Biochemist: The target is a variant SH3 domain-containing protein from Rubritalea.

Target sequence: MQYEATSDYEVIDRNPLAIKAGDTVKVGRRDEGWDGWVWVSTEDGRGSYVPEELLAEKHAEMGSDVAVTGEFTAKDLSIIKGEVVDCLKEVKGWLWCRNGSGVEGWLPAYLMRAL

Starting binder sequence: QSFLEYLKEVAARLDGPGVIYKNPKGQITLLSNDGKVRQISEKEYEELKEKYPEYVEENEKLLKQ

The predicted pose of the binder on its target:
Amino acid sequence: MQYEATSDYEVIDRNPLAIKAGDTVKVGRRDEGWDGWVWVSTEDGRGSYVPEELLAEKHAEMGSDVAVTGEFTAKDLSIIKGEVVDCLKEVKGWLWCRNGSGVEGWLPAYLMRAL
Amino acid sequence: QSFLEYLKEVAARLDGPGVIYKNPKGQITLLSNDGKVRQISEKEYEELKEKYPEYVEENEKLLKQ
Repeated sequence: MQYEATSDYEVIDRNPLAIKAGDTVKVGRRDEGWDGWVWVSTEDGRGSYVPEELLAEKHAEMGSDVAVTGEFTAKDLSIIKGEVVDCLKEVKGWLWCRNGSGVEGWLPAYLMRAL
Repeated sequence: QSFLEYLKEVAARLDGPGVIYKNPKGQITLLSNDGKVRQISEKEYEELKEKYPEYVEENEKLLKQ
């Protein structure tokens, strides 16, 4: 599904969190993000909100170490207004897209328009 | 009214670089007056609060309404 950017979007995180099934993450606060997202961090100090369904214990307390059940990366995609990308999936208001150079990453749906 | 159009209206009422908000993943984000959107760090946000306290206060006030 093709989408067009209605605004520029510039990413600042050059080393985004990446996790896979079997990894352990530390759970952060649940009430500071949008519904269905939870803050997690890895031992190397990287952090991101992730879909809560990725955690083996969806209701784990803040500060708990929890196993991860699937693959996720917090990599966002930088784009410029008018750029067209392929949307490969959507998770809770975020689009996982591929640009014309084959680079993949997340874009917030509210900046995008379906073509 | 779309979320982006709402943000543009808020930015137009502020005397500053644009509107600062949290996006759906909770990231601190700036929609600049020129229409560009970028993430900003917690450090950058604290610096804005120190340099432009009235702007940051009004920005937060307008978004709560």

Structural biologist: All structures and binding outcomes here are computed predictions, not measurements.

Biochemist: Binder loop residue K25 lies against the target's W37 and W94 and forms a salt bridge with its D76. Does K25I make a better or a worse binder?

Structural biologist: A worse one, by prediction. The mutant cannot be placed reliably, so I can only infer that losing the positive charge near target D76 hurts.

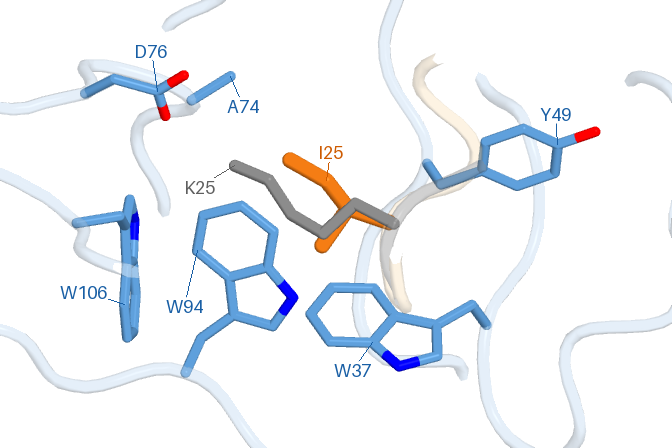
K25I, with the old side chain gray, the new one orange and target residues, including W37, D76 and W94, blue. Only one of the repeated predictions is pictured each time, with dashes for its possible hydrogen bonds; the text follows the consensus of the predictions, so the two can differ.

Biochemist: In the binder's first strand, N23 touches target W94 and Y110, and its backbone hydrogen-bonds to W34. Does N23I raise, lower or preserve binding?

Structural biologist: It raises predicted binding greatly and becomes the running best. I23 loses the W34 bond but still touches W94 and Y110, while binder P24 gains a backbone bond to target W94. These aromatic rings probably prefer a hydrophobic neighbor to an amide.

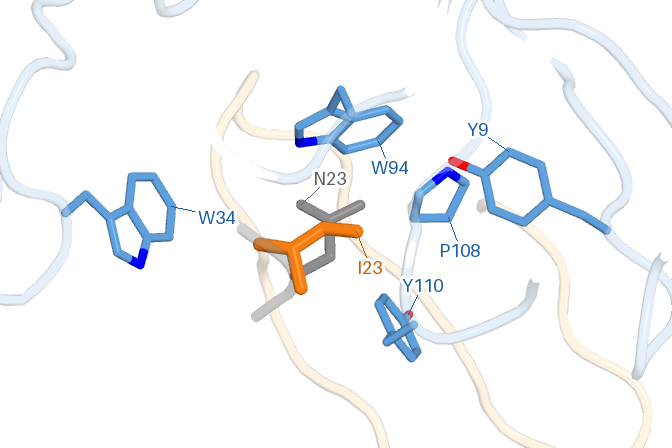
N23I beside target W34, W94 and Y110.

Biochemist: Q39, in the binder's third strand, hydrogen-bonds to target Y9, D76 and the backbone of E10 and I12. Does the Q39L mutant bind more tightly than the running best?

Structural biologist: No, predicted binding is far weaker, with no dependable pose. Leucine's side chain cannot form hydrogen bonds, which likely dismantles that network.

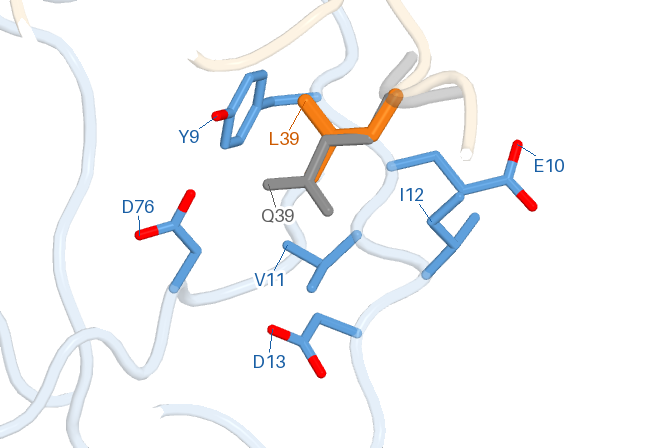
Q39L laid onto the earlier design's pose, near target Y9, E10, I12 and D76.

Biochemist: Binder K25 now meets target W106 and the A74 backbone as well as W37, W94 and D76. Does K25Q leave binding unchanged?

Structural biologist: No, modelled binding goes down. Glutamine still touches A74 and W94, but loses W37 and W106, and its hydrogen bond to D76 seems a poor substitute for a salt bridge.

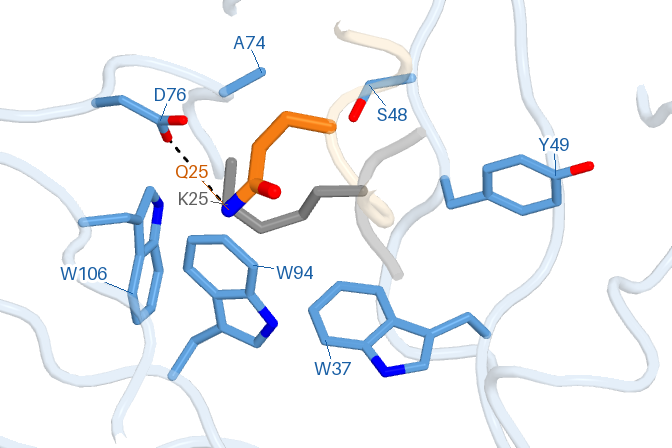
K25Q among target W37, A74, D76, W94 and W106.

Biochemist: Binder loop residue G26 only grazes target W34 and Y49. Does the G26W mutant hold on as well?

Structural biologist: No, it is predicted to hold on much less well. The tryptophan reaches target W39, but the loop may need glycine's small size or flexibility.

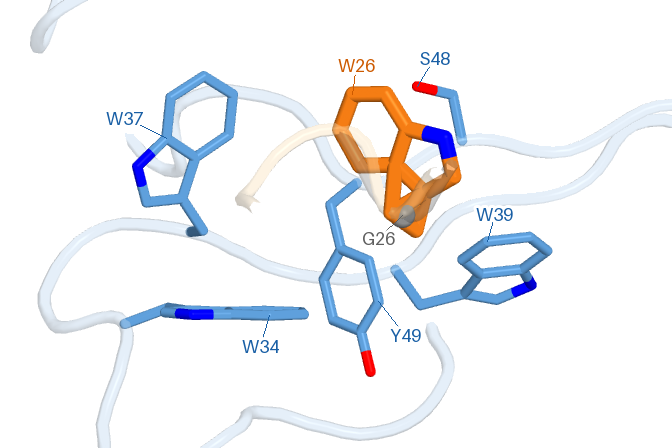
G26W near target W34, W39 and Y49.

Biochemist: Binder I23 rests against target W94 and Y110. Does I23W strengthen the hold?

Structural biologist: No, computed binding gets far weaker, and no trustworthy pose emerges. Tryptophan is presumably too large for a space that suits isoleucine.

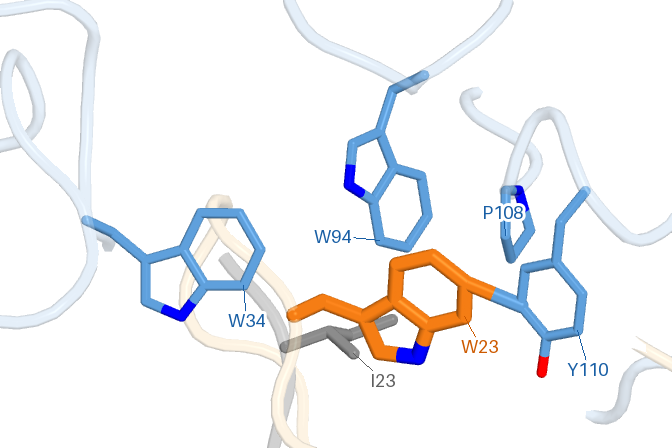
I23W beside target W94, P108 and Y110.

Biochemist: F3, in the binder's first helix, contacts target Y110. Is the F3V mutant better or worse?

Structural biologist: Much worse in the prediction. Valine still touches Y110, so the contacts alone don't explain the drop.

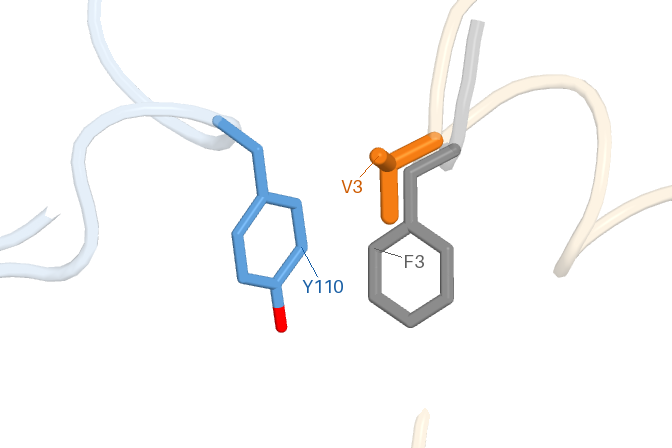
F3V beside target Y110.

Biochemist: Consider K25R, at the binder lysine that lies among the target's tryptophans and pairs with its D76. Does binding rise, fall or hold?

Structural biologist: Predicted binding rises, making this the running best. Arginine keeps the salt bridge and the W37 and W94 contacts, despite approaching the target's like-charged R14. Binder G26 gains a backbone bond to target D31, and binder Q27 reaches W94. Arginine's flat, charged end may suit both the rings and the acid.

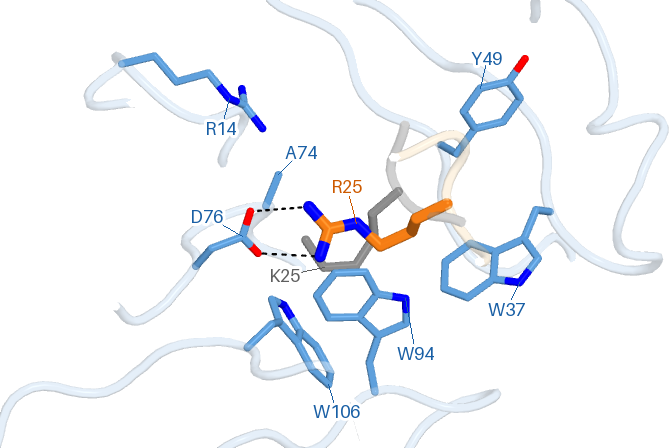
K25R among target R14, W37, D76 and W94.

Biochemist: T29, in the binder's second strand, hardly reaches target Y110. Does the T29D mutant bind more tightly?

Structural biologist: Yes, far more tightly by prediction, and it becomes the running best. Aspartate hydrogen-bonds to target Y9 and Y110, whose hydroxyls probably make good partners for its carboxylate. Binder R25 also gains contact with target Y49 and a backbone bond to D31.

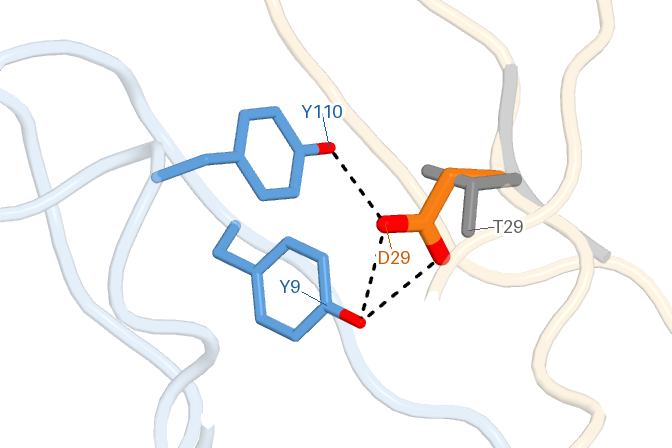
T29D with target Y9 and Y110.

Biochemist: V37, in the binder's third strand, pairs backbone to backbone with target D8 and E10 and touches Y9 and L111. Does V37N leave binding unchanged?

Structural biologist: No, it is expected to fall. Those contacts survive and a hydrogen bond to target S7 appears, but the Y9 and L111 patch seems to prefer a nonpolar side chain.

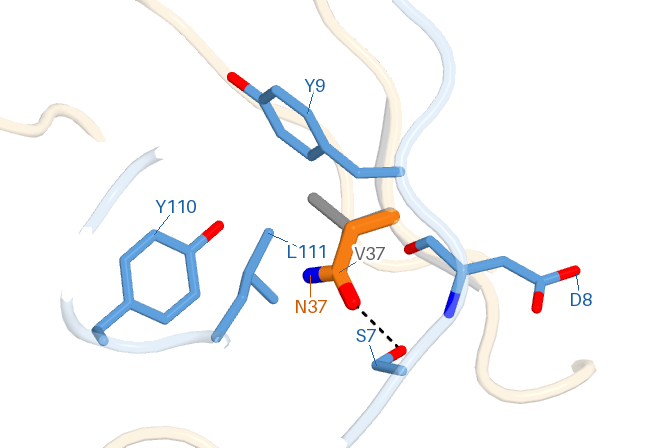
V37N near target S7, Y9 and L111.

Biochemist: P24, in the binder's first strand, touches target W34 and bonds through its backbone to W94. Does the P24I mutant hold on as well?

Structural biologist: No, less well in the model. Isoleucine keeps the W94 bond but trades W34 for target W37 and G93. Binder R25 and G26 lose their bonds to target D31, suggesting that the bulk displaces the loop.

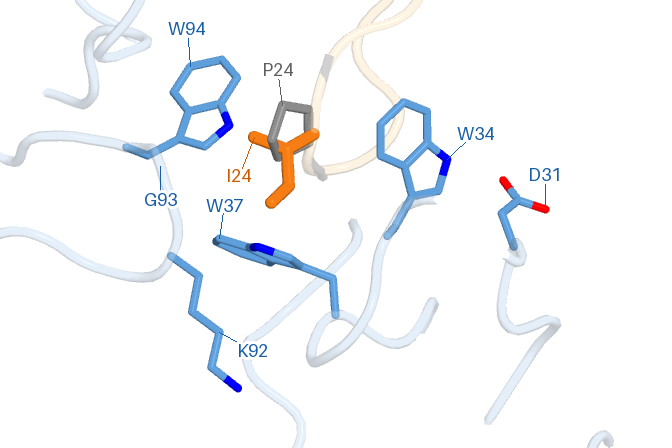
P24I among target D31, W34, W37, G93 and W94.

Biochemist: Binder I23 now sits against target W94, P108 and Y110. Does I23D strengthen binding?

Structural biologist: No, predicted binding weakens sharply. Aspartate hydrogen-bonds to W94 but leaves P108 and Y110, and binder Y21 and P24 lose hydrogen bonds. Burying a charge on this hydrophobic patch is probably costly.

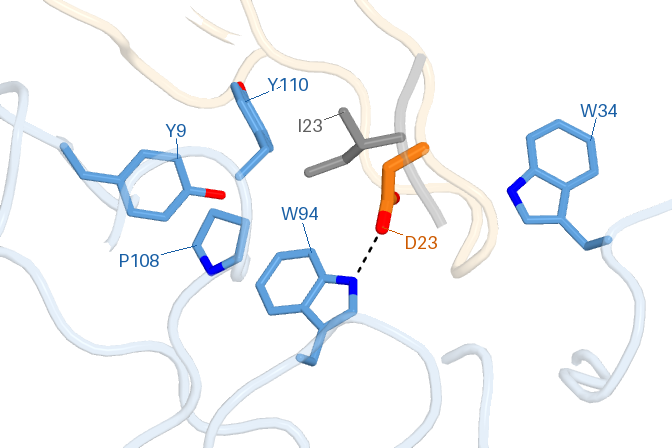
I23D beside target W94, P108 and Y110.

Biochemist: Back at binder P24, against target W34, does P24A make a better or a worse binder?

Structural biologist: Neither; the prediction is comparable, and proline stays. Alanine keeps the W34 contact and the backbone bond to target W94, though binder R25 loses its bond to target D31. A compact residue seems sufficient.

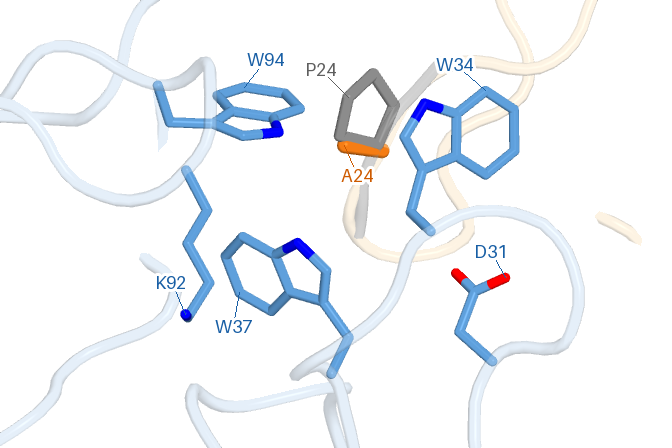
P24A among target W34, W37 and W94.

Biochemist: K36, in the binder's third strand, lies against target D8. Does K36R raise, lower or preserve binding?

Structural biologist: It preserves modelled binding, so lysine stays. Arginine makes the same contact and apparently adds nothing.

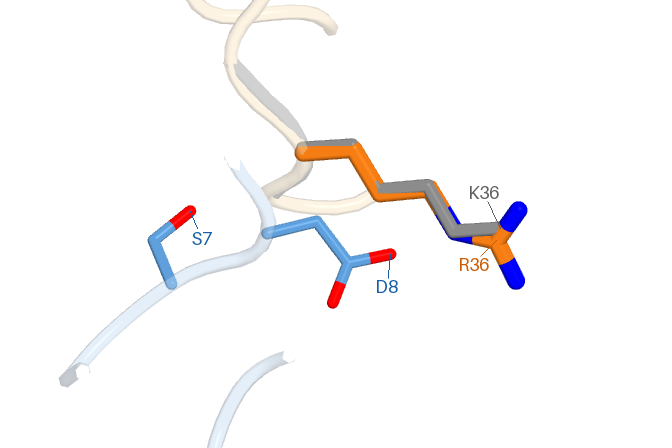
K36R near target S7 and D8.

Biochemist: L4, in the binder's first helix, touches target L111. Does the L4M mutant bind more tightly?

Structural biologist: No, computed binding is essentially unchanged, and leucine stays. Methionine touches target Y110 instead, perhaps an even exchange of hydrophobic contacts.

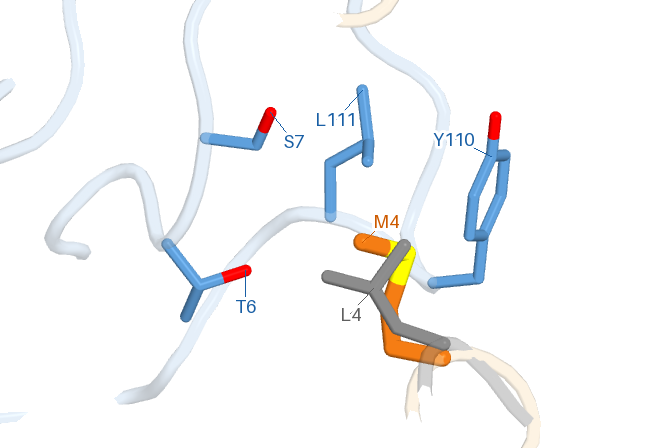
L4M near target Y110 and L111.

Biochemist: Binder R25 contacts target D31, W37, Y49 and W94 and forms the salt bridge with D76. Does R25S leave binding unchanged?

Structural biologist: No, predicted binding drops steeply. Serine merely brushes target G47, S48 and D76, likely because it lacks both reach and charge.

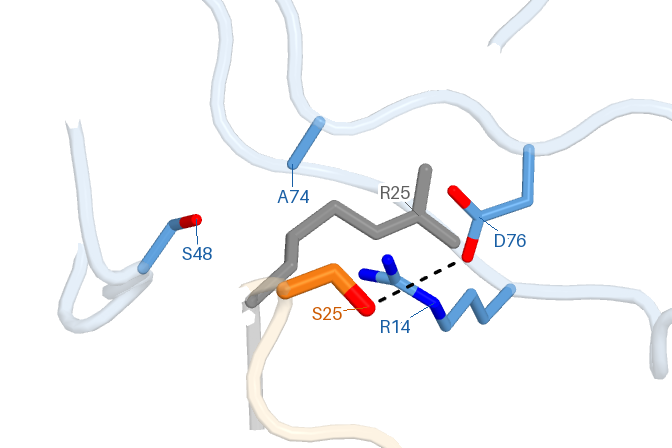
R25S, with the old binder laid onto the new pose, near target R14, S48, A74 and D76.

Biochemist: Binder F3 still touches target Y110. With F3V made on the current running best, does the binder hold on as well?

Structural biologist: Yes, about as well by prediction, though the change isn't kept. Valine touches Y110, and binder L7 now does too, while binder Y21 loses its hydrogen bond there. The same change is very costly before K25R and T29D, so the improved interface may depend less on phenylalanine.

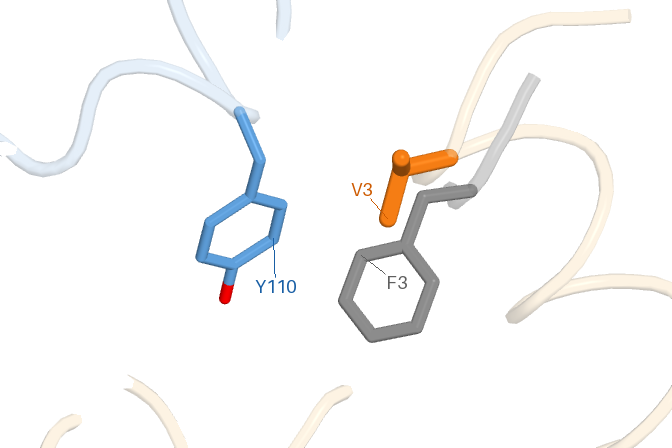
F3V next to target Y110.

Biochemist: Which design is best overall?

Structural biologist: The one carrying N23I, K25R and T29D. It is predicted to bind far better than the start, with a confidently modelled interface.

Its sequence: QSFLEYLKEVAARLDGPGVIYKIPRGQIDLLSNDGKVRQISEKEYEELKEKYPEYVEENEKLLKQ

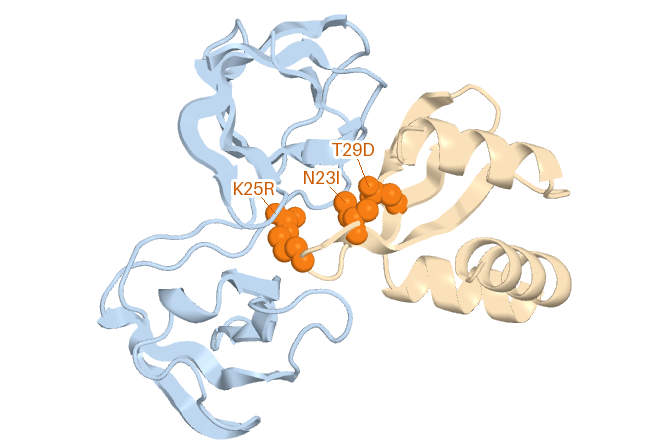
The whole final complex, with the target pale blue, the binder pale orange and side chains that differ from the start as orange spheres.

Biochemist: What does this target want from a binder?

Structural biologist: The predictions favor a medium-sized hydrophobic residue at binder position 23, against target W94, P108 and Y110. At 25 they favor a long, positive side chain, preferably arginine, lying along the target's tryptophans and pairing with its D76. At 29 they favor aspartate, bonding to target Y9 and Y110. Where the binder's third strand pairs with the target's backbone, they favor nonpolar valine at 37 and hydrogen-bonding glutamine at 39.

They disfavor aspartate or tryptophan at binder position 23, uncharged residues at 25, and added bulk at 24 or 26. Positions 4 and 36 tolerate conservative changes, while the cost of shrinking F3 depends on the rest of the binder. A new hydrogen bond is no guarantee: predicted binding still falls where it comes at the price of a salt bridge or a well-placed nonpolar side chain.